# Designing a minibinder against a strand of indolepyruvate oxidoreductase

An exposed β-strand poses a particular chemical problem. Its backbone offers hydrogen bonds to any strand that lines up beside it, but a specific partner must also suit the surrounding mix of charged and nonpolar side chains. Here that strand belongs to the beta subunit of indolepyruvate oxidoreductase from Bacillota, and the partner is a 78-residue minibinder.

Target sequence: MKIDCLLAGVGGQGTVLASRIIAQTAIDLGYEAHTSEVIGMAQRGGSVTSQVRLGGNIVGPMIPMGHADLLIGFEPAEAARNFAYLKNGGTVIVNTNPLEPVTSLINHDYNLNEILAWLQKQAGRCICIDGKVFCIKAGSGKVLNALMLGILAREEILPFTREQILATILVYVPKKYRMLNEKAFNIGYAYKDIDREML

Starting binder: GEMEEMMRKARELVAQLREILPNASVSPYIDGENVVVAIIFSKKVSVHYPFAPGAVNEENVQPILERGREQARREAAR

Folding the sequences together gives this model.
Amino acid sequence: MKIDCLLAGVGGQGTVLASRIIAQTAIDLGYEAHTSEVIGMAQRGGSVTSQVRLGGNIVGPMIPMGHADLLIGFEPAEAARNFAYLKNGGTVIVNTNPLEPVTSLINHDYNLNEILAWLQKQAGRCICIDGKVFCIKAGSGKVLNALMLGILAREEILPFTREQILATILVYVPKKYRMLNEKAFNIGYAYKDIDREML
Amino acid sequence: GEMEEMMRKARELVAQLREILPNASVSPYIDGENVVVAIIFSKKVSVHYPFAPGAVNEENVQPILERGREQARREAAR
């Protein structure tokens, strides 16, 4: 079994930390795990990509174009920019809150609704999450990565239990932020239940 | 040129990582316009750092070295 995950966002959203948590969870369970973290693109809000190849019989460190099983978009335009990596029928999990720099307003090409509609049409499955709303419920805007990992755990795409992923999160975050990150993770895990209670 | 300078700096990082992680296989290679520093811990576990053009510098290298030192401390504590 082999699973290829691409994580895409902008600097400061916790994209790289999320990929490291996925990889370490796989390693702790005895799976192969090979990561790639692009250096020199992420400074001061630039594009961030990280790749995780996990499971077994992995050939090469980089995900070939059109081979990713999962695309986790921390930022909507970055998800679209990297969509070519996603296999036919692959899954997108995307935060719907843009963090485009001011230059995209000058270019007149950014349209959030068009990007999301395109992702929903092109992906085999697209899970769209209003990350700002859910992070407010958790109590901090700085836990998007834990929230997204909770959504991932709920969807059972990776061969990890929620407990296994959460255990890795709690090792990686400072002790004083463990309760906050666990709360964000549990909110992400329950994301379908929260939506169904909006009456 | 610029690729030769990036490769020279990458070899310096590789040498430092080899000292920190003597049980890993550390090597540089070229992938398109990027210089990649690969750390192979085993057949099952590796980490690759593709450096964009001009990105092999002190600011970017230090976090990689610190992560390597942290890994070495974990292995020593096993």

All structures and binding effects described here are computational predictions, with no experimental measurement behind them.

The binder's third strand pairs with target residues Ala33 to Ile39, while its second helix lies against target Ile39 and Arg20. Each design is compared with the parent sequence, meaning the best one so far, and substitutions always refer to the binder.

## Side chains of the pairing strand

The first design combines Y49L and F51Q, which render the binder far less sticky toward the target in the prediction. In the parent, binder Tyr49 lies against target Glu37 and Ile39, and binder Phe51 also covers Ile39. The variant has no reliably modelled binding position. A smaller leucine and a polar glutamine probably cover this patch poorly, although their effects cannot be separated.

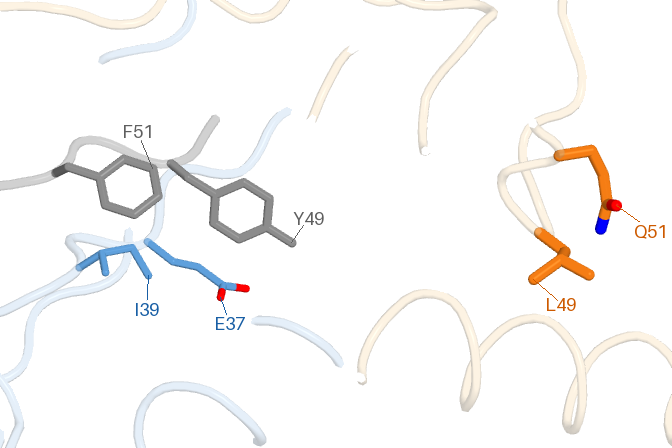
Y49L and F51Q, overlaid on the parent's pose near target Glu37 and Ile39, with old side chains gray, new ones orange and target residues blue. Dashes in these pictures mark polar contacts in a single prediction; only those that persist from model to model count as bonds in the text.

What V45E does is sharply reduce predicted binding. Binder Val45 rests on Ile27 in a target helix, and with glutamate the model finds no convincing placement. A carboxylate is costly to bury against hydrocarbon, which may explain the loss.

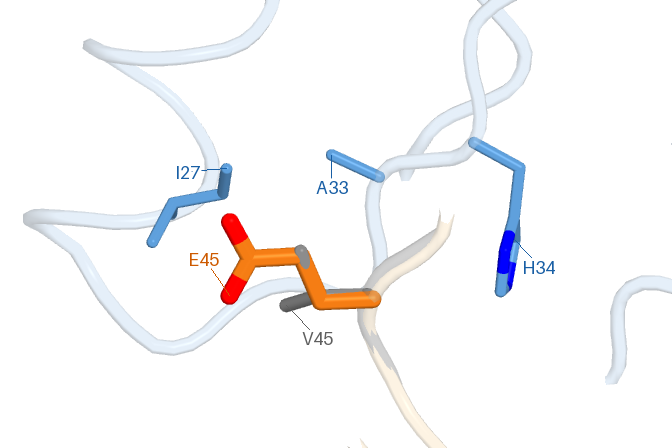
V45E, overlaid on the parent's pose, with target Ile27, Ala33 and His34.

## Around target Ile39

N60I weakens computed affinity. Asn60, in the binder's second helix, touches target Ile39; isoleucine keeps that contact and reaches Gly40, while binder Glu59 gains a salt bridge to target Arg44. However, binder Pro50 loses its backbone hydrogen bond to Ile39, binder Phe51 loses its packing there, and binder Lys44 no longer bonds to target Gly30. The branched side chain appears to disturb the strand's fit.

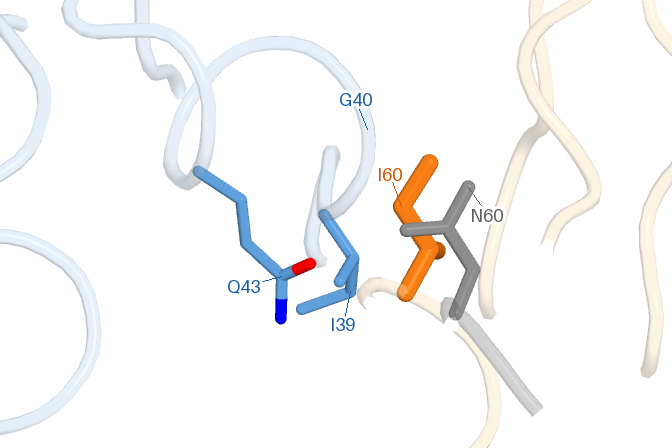
N60I with target Ile39, Gly40 and Gln43.

The predicted outcome of A55I is a loss of binding. Binder Ala55, in a loop, only grazes target Ile39 and Gly40, and isoleucine grazes just Gly40. Binder Pro50 gains contact with target Glu37, but Pro50 and Ala52 lose their backbone bonds to Ile39, and binder Asn60 loses contact with it. Added bulk here seems to pry open the end of the paired strands.

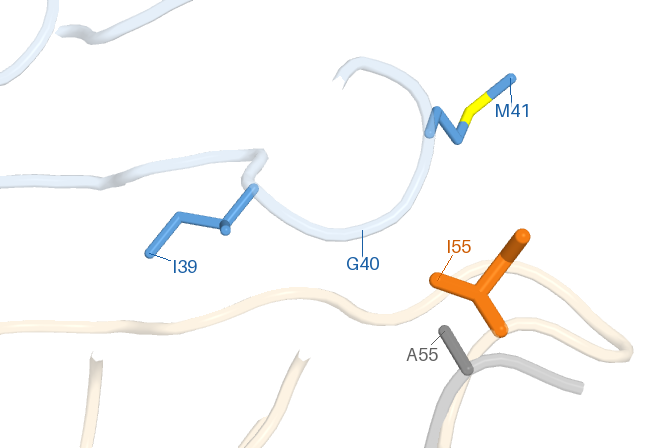
A55I with target Ile39, Gly40 and Met41.

## Along the strand and the helix beside it

The R67Q variant is expected to bind on a par with the parent sequence. Arg67, in the binder's second helix, forms a salt bridge with target Glu37 but sits near the like charge of target Arg20. Glutamine gives up the bridge and hydrogen-bonds to Arg20 while still lying against it. Lost attraction and relieved repulsion plausibly cancel.

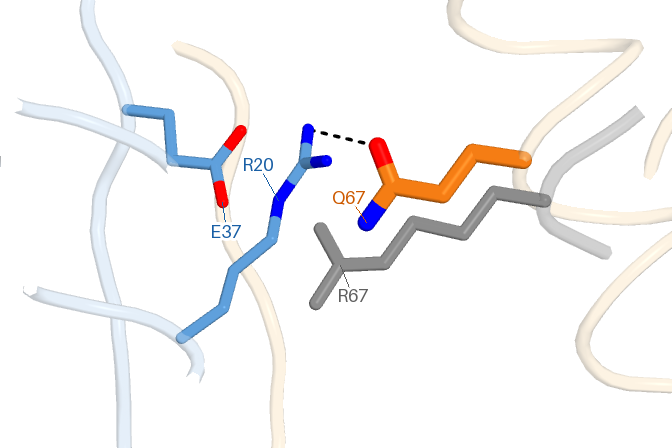
R67Q with target Arg20 and Glu37.

Together, K44M and E59D make the modelled binder much less adherent. Lys44, in the binder loop preceding the pairing strand, lies on target Glu32 and hydrogen-bonds to Gly30, Ala33 and His34. Binder Glu59 has no lasting target contact. The variant cannot be placed with confidence. Removal of the lysine's amino group is a plausible cause, but the aspartate may contribute.

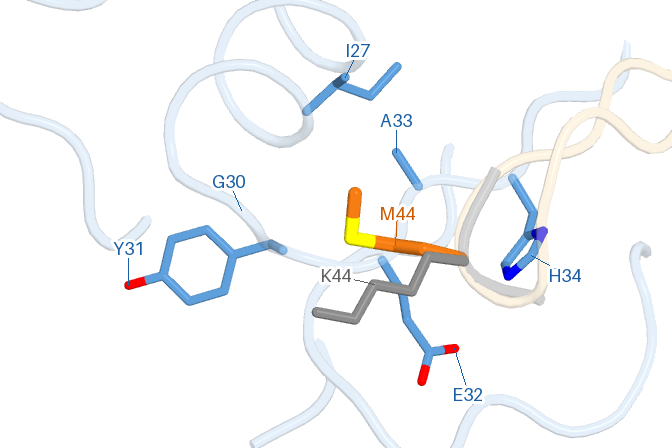
K44M, overlaid on the parent's pose, with target Ile27 and Gly30 through His34.

S46D essentially leaves predicted binding as it was. Like serine, aspartate at this strand position pairs with the backbone of target Ala33 and Thr35 and hydrogen-bonds to His34. It adds packing on His34 and a bond to Thr35, while binder Lys44 loses its bond to His34 and binder His48 its contact with target Ser36. Either small polar residue apparently serves.

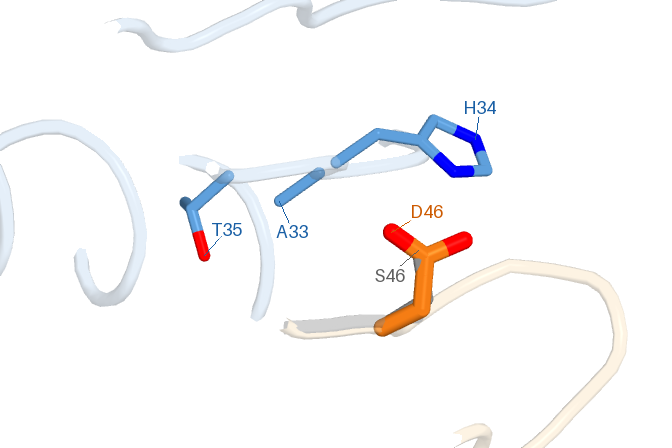
S46D with target Ala33, His34 and Thr35.

F51G greatly weakens computed affinity. Glycine removes the ring that covers target Ile39, and no dependable complex emerges. This substitution isolates binder Phe51 and shows that the prediction depends on it, probably through nonpolar packing and perhaps also because glycine makes a strand more flexible.

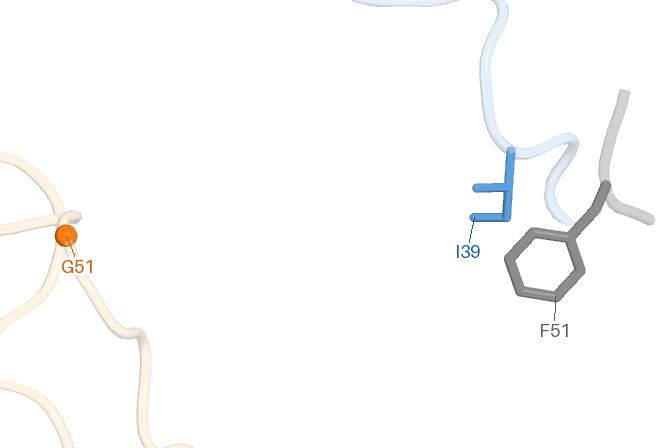
F51G, overlaid on the parent's pose, with target Ile39.

The outcome of K44Q with I64L is a large predicted loss of binding. Binder Gln44 retains contact with target Glu32 and backbone pairing with Ala33, but lacks the bonds to Gly30 and His34. In the binder's second helix, Ile64 sits against target Ile39, whereas leucine scarcely reaches it. Both ends of the interface loosen, so neither substitution can be blamed alone.

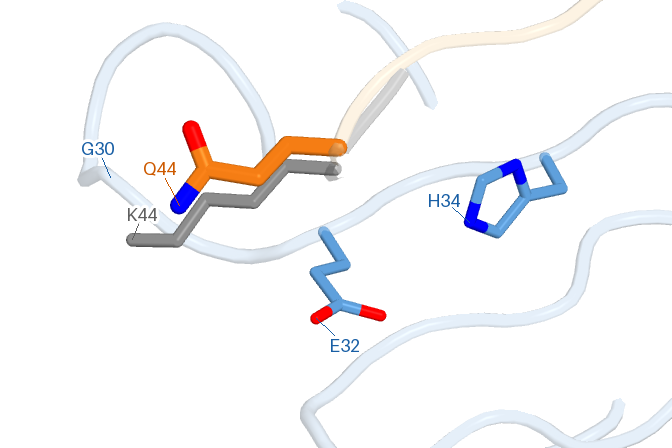
K44Q with target Gly30, Glu32 and His34.

The design carrying R8E and R67Y should, by the calculation, bind about as well as its parent. Position 8, in the binder's first helix, has no persistent target contact with either residue. Binder Tyr67 lies against target Arg20, shedding both the repulsion and the salt bridge to Glu37, and binder Lys44 loses its bond to target Gly30. Position 67 again seems able to do without a charge. The starting sequence remains the parent.

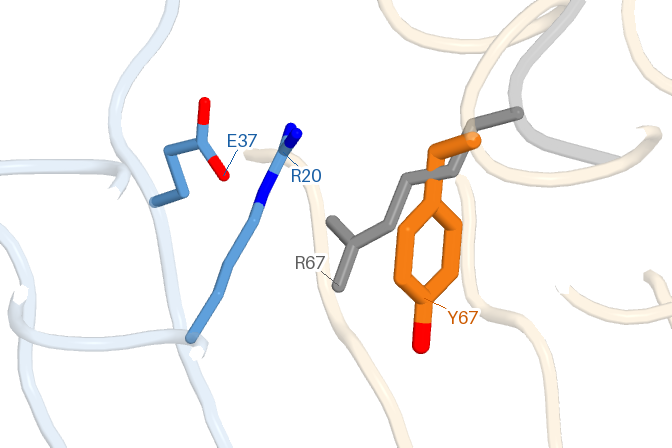
R67Y with target Arg20 and Glu37.

## The margins of the interface

Q16R and N34F together render the binder stickier in the prediction, and both enter the parent sequence. Position 16, in the binder's first helix, makes no regular target contact before or after. On its second strand, Asn34 makes none either, but phenylalanine brushes target Val38; meanwhile, binder Lys44 loses its bond to target His34. The ring may extend the nonpolar interface, but so light a touch does not fully explain the gain, and neither substitution is tested alone.

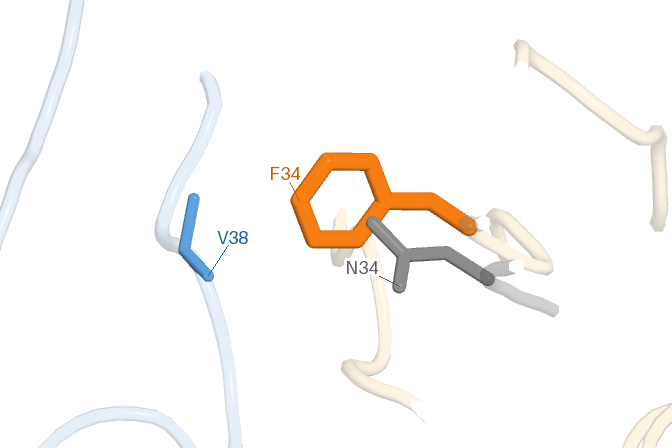
N34F with target Val38.

What K44E and I64L do to this new parent is severely reduce modelled binding. Binder Glu44 keeps the backbone pairing with target Ala33 and still lies on Glu32, but now brings like charges together. Binder Leu64 maintains contact with target Ile39 this time. Repulsion is a reasonable suspect, although the leucine is shared with the earlier K44Q design and cannot be cleared.

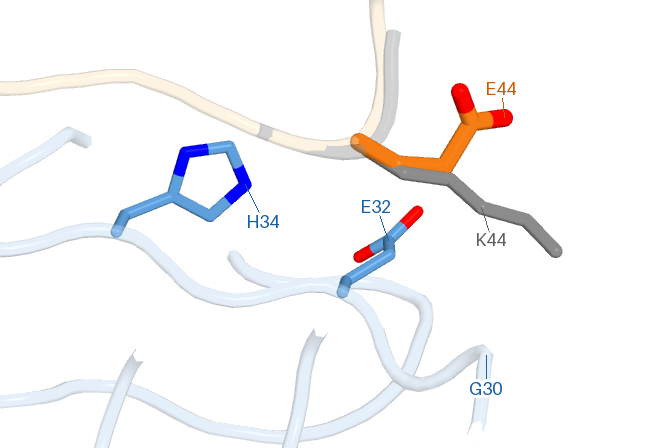
K44E with target Gly30, Glu32 and His34.

P53M leaves computed affinity roughly as it is and is not retained. Neither proline nor methionine at this binder loop position stays in contact with the target, so the added hydrophobic surface presumably has nothing to cover.

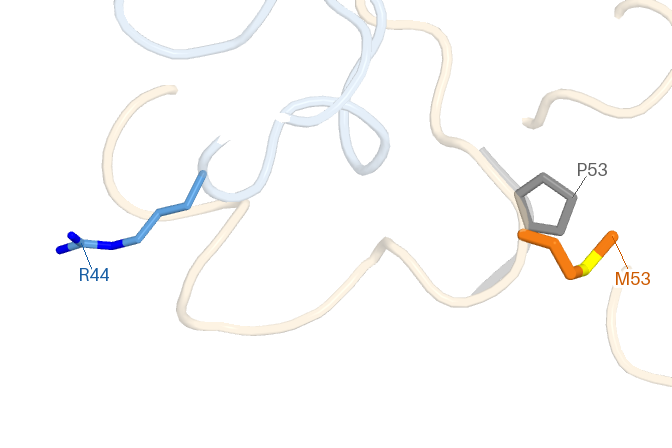
P53M with target Arg44.

## The strand face toward target Pro61

The predicted outcome of P50Y is a gain in binding, and it joins the parent sequence. Binder Pro50 touches target Val38 and Met62 and pairs with the backbone of Ile39. Tyrosine keeps these contacts, extends to Ser36 and Pro61, and adds a backbone hydrogen bond to Glu37. Proline lacks an amide hydrogen, so its replacement probably helps both by completing the strand pairing and by supplying a broad ring for packing.

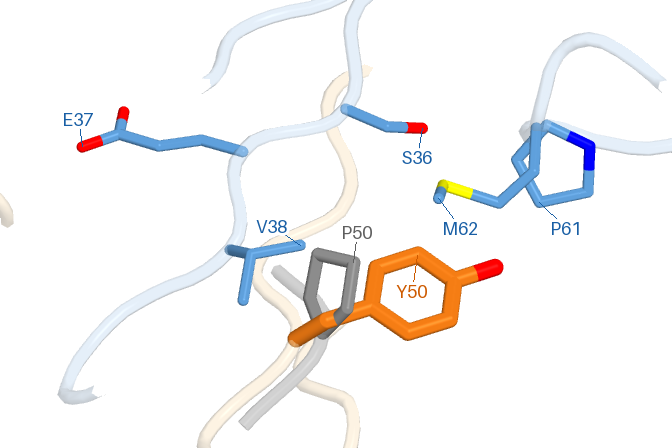
P50Y with target Ser36, Glu37, Val38, Pro61 and Met62.

The variant with H48Y and R67Y is expected to match the parent sequence, and neither substitution is kept. Binder Tyr48 reproduces histidine's backbone pairing with target Thr35 and Glu37 and its packing on Ser36 and Pro61. Binder Tyr67 again contacts target Arg20, with neither the repulsion nor the salt bridge. The larger ring at position 48 finds no new partner.

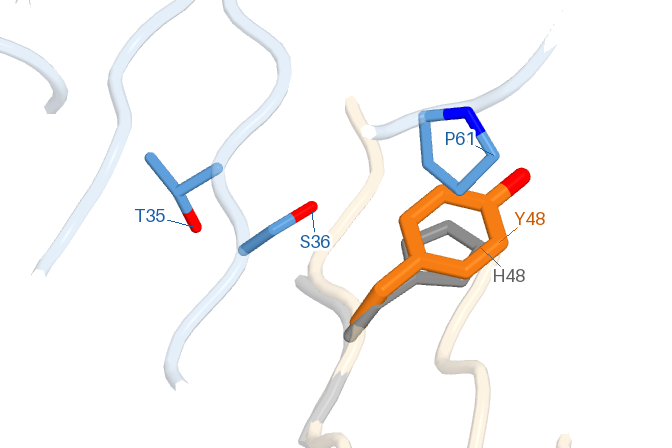
H48Y with target Thr35, Ser36 and Pro61.

## What the target asks of a binder

The best design carries Q16R, N34F and P50Y. It is predicted to bind far better than the starting sequence, with a confidently modelled interface.

Final binder: GEMEEMMRKARELVARLREILPNASVSPYIDGEFVVVAIIFSKKVSVHYYFAPGAVNEENVQPILERGREQARREAAR

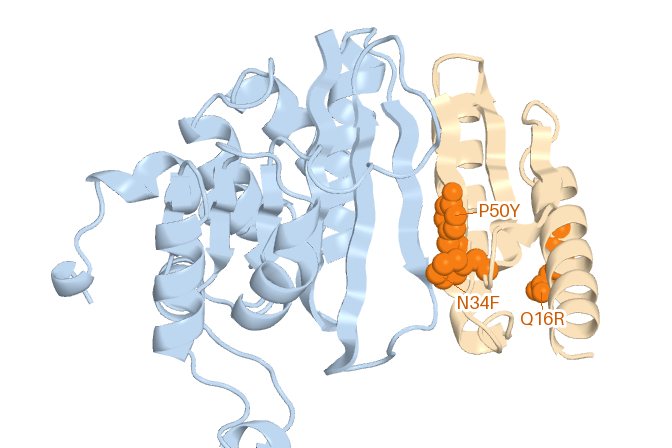
The whole final complex, with the target pale blue, the binder pale orange and side chains that differ from the start as orange spheres.

The predictions favor continuous backbone pairing along target Ala33 to Ile39, reinforced by nonpolar packing. In the binder, this means valine at 45 against target Ile27, tyrosine at 49 and phenylalanine at 51 over target Ile39, and tyrosine rather than proline at 50 against target Val38, Pro61 and Met62. Phe34 beside target Val38 is favored in company with Arg16. Binder Lys44 and Ile64 are best kept, although neither is changed in isolation.

Other binder positions appear more forgiving: 46 accepts serine or aspartate, 48 histidine or tyrosine, and 67 arginine, glutamine or tyrosine. The predictions argue against an acid facing target Ile27, and probably Glu32, and against stripping the aromatic cover from Ile39. They also disfavor isoleucine at binder positions 55 and 60, where extra hydrophobic bulk comes at the expense of the backbone pairing.